Mutations in a minibinder against a LytR/AlgR family response regulator

The target was a LytR/AlgR family response regulator transcription factor from Fournierella sp.

Target sequence: MRFAVCDDQQKFVDRTLEELRRYVTHRGETFEGEGFTDPEQFAARCWQELFDAIVLDVEMPKKNGIKTAQEIHAAQPKTPIIFMTSFLQYGPESLKVNAFRYVLKQNFEVDFPDALDALWEMKFPRRDTLCLDVKSERQEFELGKILSIEIQAHILILWLEGEQQPVFAKGPTLKKLAKELETKGFVRPHNSFLINMAHISHVEKDRFVLDNGQIIQGSQRYYVEARRRYVLWKGERL

Starting binder sequence: MSPHPFSDFGLTDDDEDILLEALDDFWDAFNREHPALARIIDEGSNEEQIAYVRLQRELMRAHVRRNLPAVREYLARRRGQ

Structure prediction before any mutation:
Amino acid sequence: MRFAVCDDQQKFVDRTLEELRRYVTHRGETFEGEGFTDPEQFAARCWQELFDAIVLDVEMPKKNGIKTAQEIHAAQPKTPIIFMTSFLQYGPESLKVNAFRYVLKQNFEVDFPDALDALWEMKFPRRDTLCLDVKSERQEFELGKILSIEIQAHILILWLEGEQQPVFAKGPTLKKLAKELETKGFVRPHNSFLINMAHISHVEKDRFVLDNGQIIQGSQRYYVEARRRYVLWKGERL
Amino acid sequence: MSPHPFSDFGLTDDDEDILLEALDDFWDAFNREHPALARIIDEGSNEEQIAYVRLQRELMRAHVRRNLPAVREYLARRRGQ
Repeated sequence: MRFAVCDDQQKFVDRTLEELRRYVTHRGETFEGEGFTDPEQFAARCWQELFDAIVLDVEMPKKNGIKTAQEIHAAQPKTPIIFMTSFLQYGPESLKVNAFRYVLKQNFEVDFPDALDALWEMKFPRRDTLCLDVKSERQEFELGKILSIEIQAHILILWLEGEQQPVFAKGPTLKKLAKELETKGFVRPHNSFLINMAHISHVEKDRFVLDNGQIIQGSQRYYVEARRRYVLWKGERL
Repeated sequence: MSPHPFSDFGLTDDDEDILLEALDDFWDAFNREHPALARIIDEGSNEEQIAYVRLQRELMRAHVRRNLPAVREYLARRRGQ
């Protein structure tokens, strides 16, 4: 991730870049940072290099930070800007420059990590995962890659996108998984099965056909509600 | 593909659901009596795991078939509740 920091105080530029470096590297990403104390050099640089995010001081003596942000927005309209300020009174004007976050310099130790957490979620939205025991080791499975989960004899049988063989796991009961996953795009067409609605190819009489060709026969107890949920889910995505 | 291990036993879908839930005690006892087989899921290759899951399906079918009159009586009591 590439960051630019612009503040007329070099000590603050250095502090901000070091916090960004710690934050980004702790999360396993490569950090690249450029610091500026001159807003004119910063604006010129933004026409040459695309940044993933910008940290900009509002209160610079040579040039208003709001005006600088307007120039940056012209050069990089999609780049989020985190404003640093000593004053609470900048709300309305920050809306005009589409600020991503405000950070009070007095609250840097709290506000800046919170702003970075929000930025990280925007850049790397977490995929929902399911944690299960595979061969006595904890493994995480991205929910979007799971086509179906079957239970047999206390064994969870997972069918994954692009895999020709199932994964065998131990974990909670299918009833507990159904309760957890039914809010996350899964339906229960049968007492022994959960299926991912995103991987349903089509619905036939009393059964679901998955994208991998798997056929899941719905049971009388579960089928009608599972079909109803799928129809609603599909309709919302049009 | 057959998603129901008892599809040829003349049971309803609701009967199969009740029966699969009731087999938990059977599997608990089986795993205690056969710990080396139970460890296949933790220690076996994927091919061994697949073979074991298929064996479990056949053992479950054989157990239900041998006990079908008692199974039907159990299912009738559960439907009445």

All structures and binding outcomes described here were computational predictions, not experimental measurements.

(1) With aspartate in place of Pro3 and glutamate in place of Arg66, the binder's predicted affinity stayed close to that of the starting design, which remained the reference. Pro3, in a loop, had rested against target Phe193, whereas aspartate found no lasting partner. Position 66, in helix 3, had none before or after. The proline contact therefore appeared dispensable.

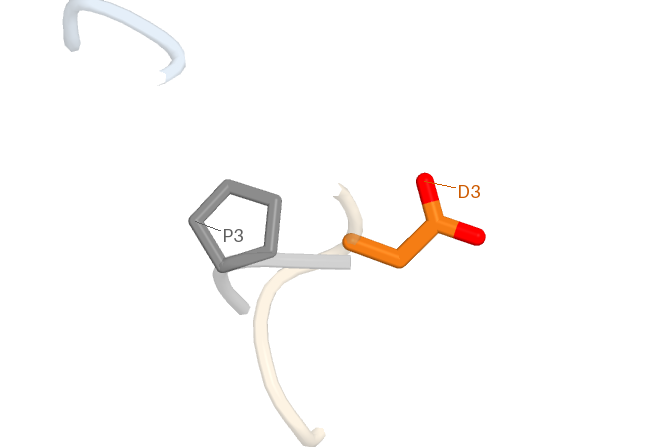
Aspartate (orange) in place of binder Pro3 (gray), with the old binder laid onto the new pose; target residues, blue elsewhere, are too distant to be drawn. These views use one predicted model apiece and draw its polar contacts as dashes; a bond that most other predictions lack is treated as absent in the text.

(2) Glutamine in place of Asp42, together with leucine in place of Val53, made the binder's predicted affinity fall sharply. Asp42, in helix 2, had formed a salt bridge with target Lys170. Val53, in helix 3, had touched target Phe168 and hydrogen-bonded through its backbone to target Gln152. The mutant could not be placed reliably on the target. Loss of the charge pair was a plausible cause, but the two mutations were not separated.

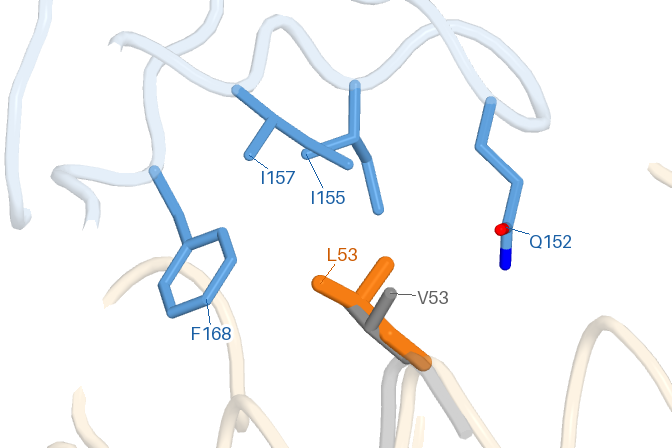
Leucine in place of binder Val53, with target Gln152, Ile155, Ile157 and Phe168.

(3) With tyrosine in place of binder Val53, predicted affinity rose, and this mutant became the reference. Tyrosine kept both of valine's contacts, lay against target Glu150, Gln152 and Ile157, and added a hydrogen bond to Glu150. Binder Asp24 also gained a backbone hydrogen bond to target His154. A broad ring with a polar tip seemed to suit these target strands, where hydrophobic and polar side chains lie together.

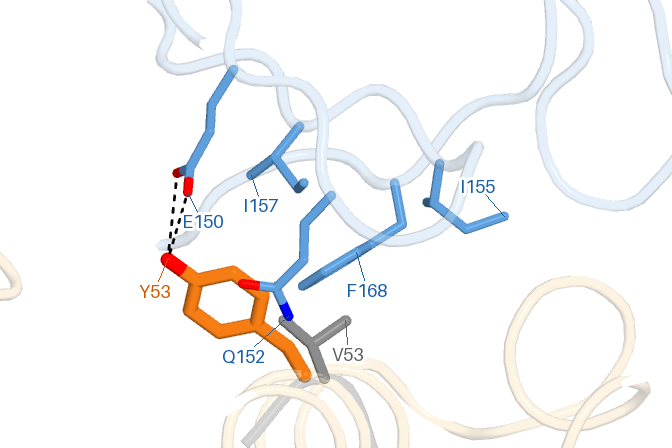
Tyrosine in place of binder Val53, with target Glu150, Gln152, Ile155, Ile157 and Phe168.

(4) A binder with isoleucine in place of Met1 and phenylalanine in place of Asp42 showed a steep fall in predicted affinity. In the reference, Met1 touched target Gln214 and Asp42 paired with target Lys170; the mutant's position was uncertain. This result and that of mutant 2 both suggested a need for negative charge at position 42, although each involved a second mutation.

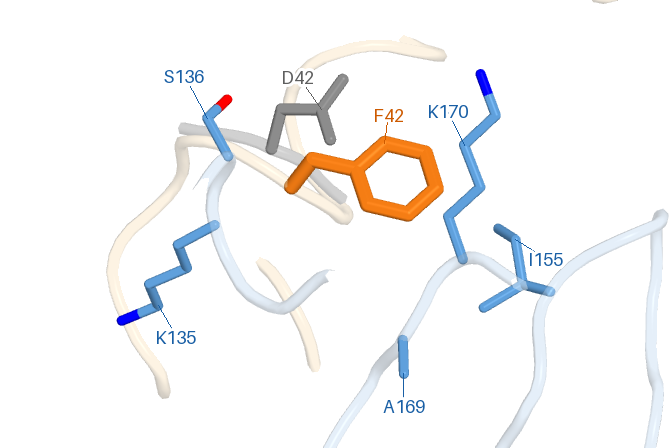
Phenylalanine in place of binder Asp42, with target Lys135, Ser136, Ile155, Ala169 and Lys170.

(5) Histidine in place of Gln56, in binder helix 3, caused a large fall in predicted affinity. Glutamine had hydrogen-bonded to target Gln152, and no dependable binding arrangement emerged without it. Histidine can also form hydrogen bonds, but its rigid ring may not reproduce the reach and geometry of the flexible glutamine side chain.

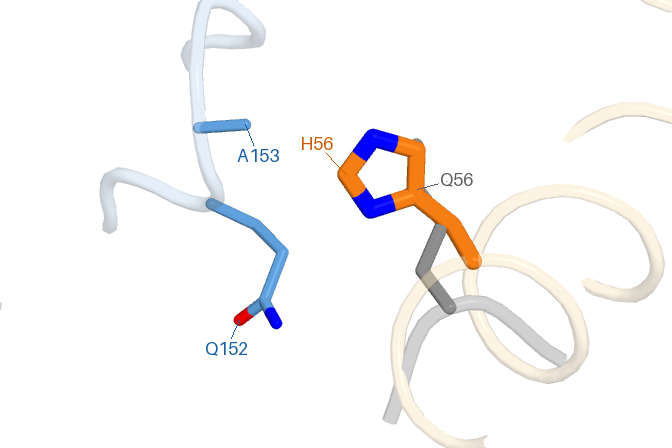
Histidine in place of binder Gln56, with target Gln152 and Ala153.

(6) When the binder carried serine in place of Leu20 and methionine in place of Ala38, predicted affinity rose, and both mutations entered the reference. Leu20, in helix 1, had only grazed target loop residues His190, Asn191 and Ser192, whereas serine hydrogen-bonded to Asn191. In helix 2, methionine reached target Ile155 and Lys170, where alanine had made no persistent contact. Elsewhere, binder Asp17 gained a salt bridge with target Arg221, binder Asn31 bonded to the backbone of target Ala153, and binder Gln56 came against that alanine. Binder Met1, Asp13 and Asp17 lost their packing against target Gln214, Ser219 and Asn191, respectively. The polar match, the longer hydrophobic reach or both could have supplied the gain.

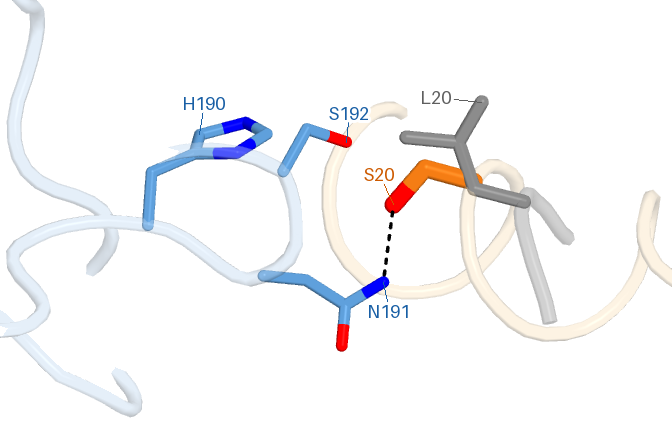
Serine in place of binder Leu20, with target His190, Asn191 and Ser192.

(7) Histidine in place of binder Gln56 was tested on the new reference, and predicted affinity again fell steeply. Glutamine had by now been touching target Ala153 as well as bonding to target Gln152. The mutant had no well-defined placement, so the contacts gained in mutant 6 apparently could not make up for this mutation.

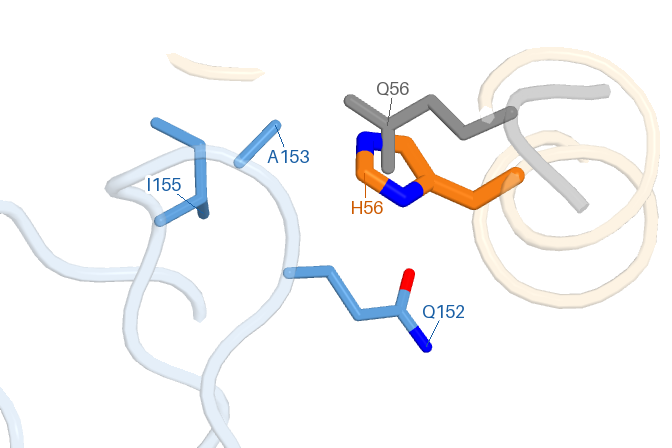
Histidine in place of binder Gln56, with target Gln152, Ala153 and Ile155.

(8) Combining lysine in place of Asn46 with tryptophan in place of Gln56 brought a large fall in the binder's predicted affinity. Asn46, in helix 3, had touched target Gln165 and hydrogen-bonded to the backbone of target Pro166, while Gln56 had engaged target Gln152 and Ala153. The modelled complex was too uncertain to interpret, and replacing either amide with a larger side chain could have been responsible.

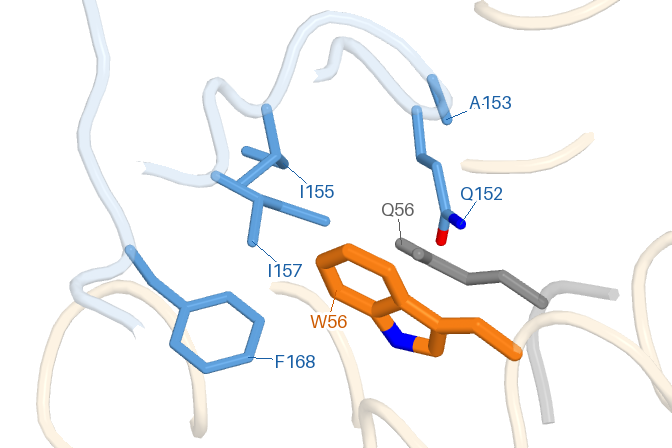
Tryptophan in place of binder Gln56, with target Gln152, Ala153, Ile155, Ile157 and Phe168.

(9) With only leucine in place of binder Asn46, predicted affinity fell sharply, and no reliable complex was obtained. Leucine is close to asparagine in size, but its side chain cannot hydrogen-bond to the backbone of target Pro166. Polarity thus probably mattered here more than simply filling space.

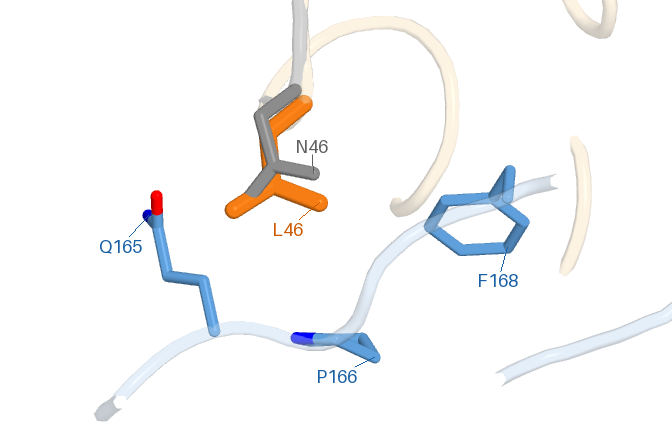
Leucine in place of binder Asn46, laid onto the earlier design's pose, with target Gln165, Pro166 and Phe168.

(10) Glutamate in place of Gln49, in binder helix 3, sent predicted affinity far below that of the reference and left the binder's orientation unresolved. Glutamine had lain against target Phe168. The mutation preserved shape but added a charge, which may have been costly to bury beside an aromatic ring.

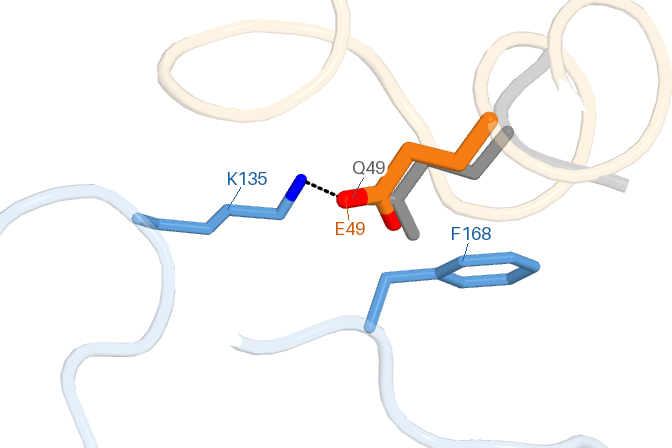
Glutamate in place of binder Gln49, with target Lys135 and Phe168.

(11) Aspartate in place of Glu16, in binder helix 1, left predicted affinity essentially unchanged and was not carried forward. Both acids hydrogen-bonded to target His190, suggesting that this contact tolerated a shorter side chain.

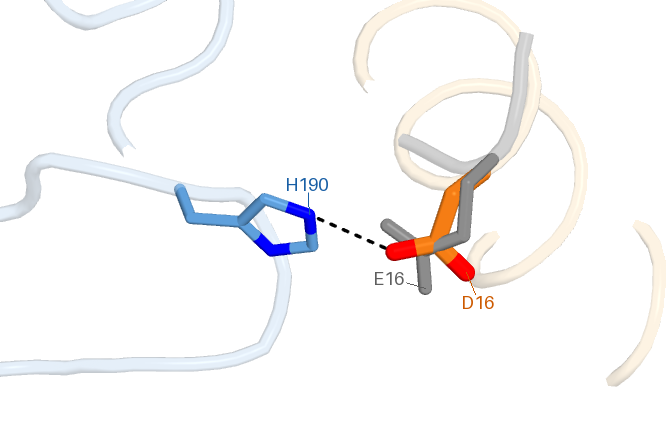
Aspartate in place of binder Glu16, with target His190.

(12) With valine in place of Asp17, in binder helix 1, predicted affinity fell. On the target, aspartate had formed a salt bridge with Arg221, hydrogen-bonded to Ser219 and the Asn191 backbone, and touched Tyr222. Valine merely rested against target His190 and Ser219. Binder Met1 regained target Gln214, while binder Met38 lost target Lys170. The missing polar network was the likeliest explanation.

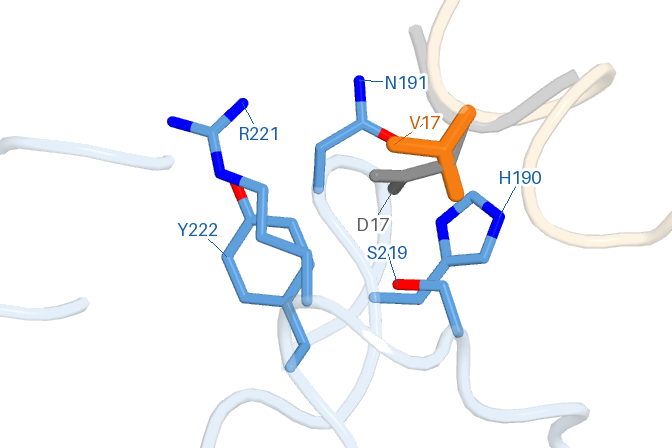
Valine in place of binder Asp17, with target His190, Asn191, Ser219, Arg221 and Tyr222.

(13) Histidine in place of Arg57, in binder helix 3, led to a fall in predicted affinity. Arginine had only brushed target Gln152, whereas histidine hydrogen-bonded to it, so the contacts did not explain the result.

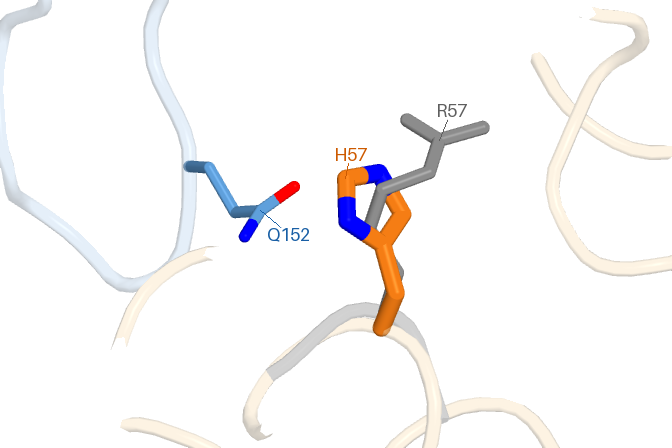
Histidine in place of binder Arg57, with target Gln152.

(14) Asparagine in place of Asp13, in binder helix 1, produced a rise in predicted affinity and was retained in the reference. It preserved the contact with target Gln217 and added a hydrogen bond to the backbone of target Gly218. Unlike a carboxylate, an amide can donate a hydrogen bond to a backbone carbonyl, which may explain the gain.

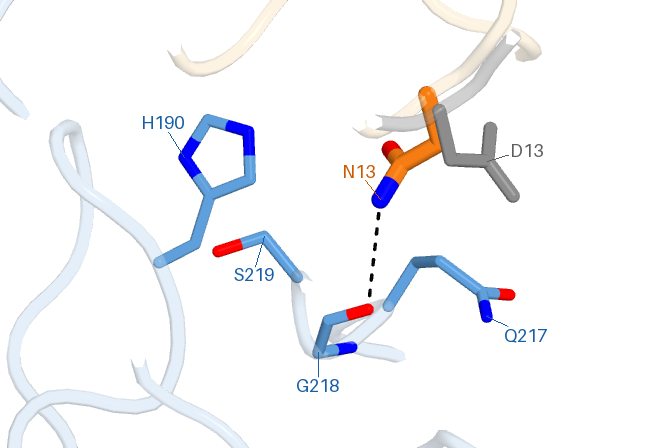
Asparagine in place of binder Asp13, with target His190, Gln217, Gly218 and Ser219.

(15) For the binder with glutamate in place of Arg54 and histidine in place of Gln56, predicted affinity fell greatly. Position 54, in helix 3, had no stable target partner in either form. His56 still touched target Gln152, but lacked the hydrogen bond to it and the contact with target Ala153. Binder Met38 also lost target Lys170, and binder Asn46 lost its bond to target Pro166. Mutants 5 and 7 suggested that histidine alone could account for the fall.

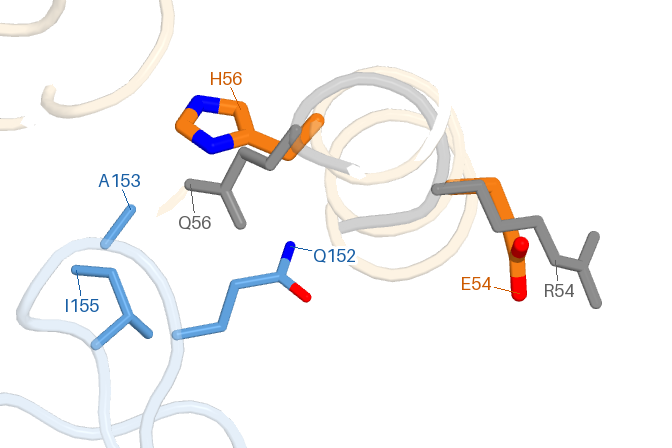
Histidine in place of binder Gln56 and glutamate in place of binder Arg54, with target Gln152, Ala153 and Ile155.

The best design was mutant 14, which carried asparagine in place of Asp13, serine in place of Leu20, methionine in place of Ala38 and tyrosine in place of Val53. Its predicted affinity was far above that of the starting binder, and its interface was modelled with confidence.

Final binder sequence: MSPHPFSDFGLTNDDEDILSEALDDFWDAFNREHPALMRIIDEGSNEEQIAYYRLQRELMRAHVRRNLPAVREYLARRRGQ

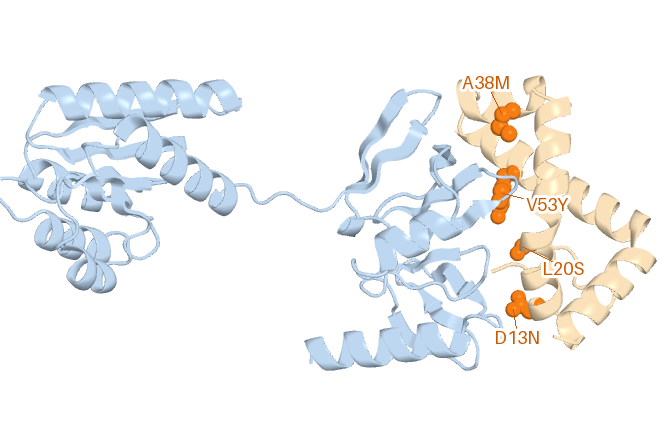
The final complex, with the target in pale blue, the binder in pale orange and the side chains that differ from the start as orange spheres.

Over the target's strands, the predictions favored hydrophobic cover bordered by polar contacts. Binder Met38, Ile41, Ile50 and Tyr53 covered target Ile155, Ile157 and Phe168, with the tyrosine also bonding to target Glu150. Nearby, neutral amides were preferred at binder positions 46, 49 and 56, and probably an acid at 42, facing target Lys170. Along the target's loops, the predictions favored an amide at binder position 13 and an acid at 17, facing target Arg221, while either acid served at 16. Binder Ser20 and Met38 were supported only as a pair. The binder changes to avoid, on these predictions, were hydrophobic side chains at 17 or 46, a negative charge at 49, histidine at 56 or 57 and, less certainly, loss of the charge at 42.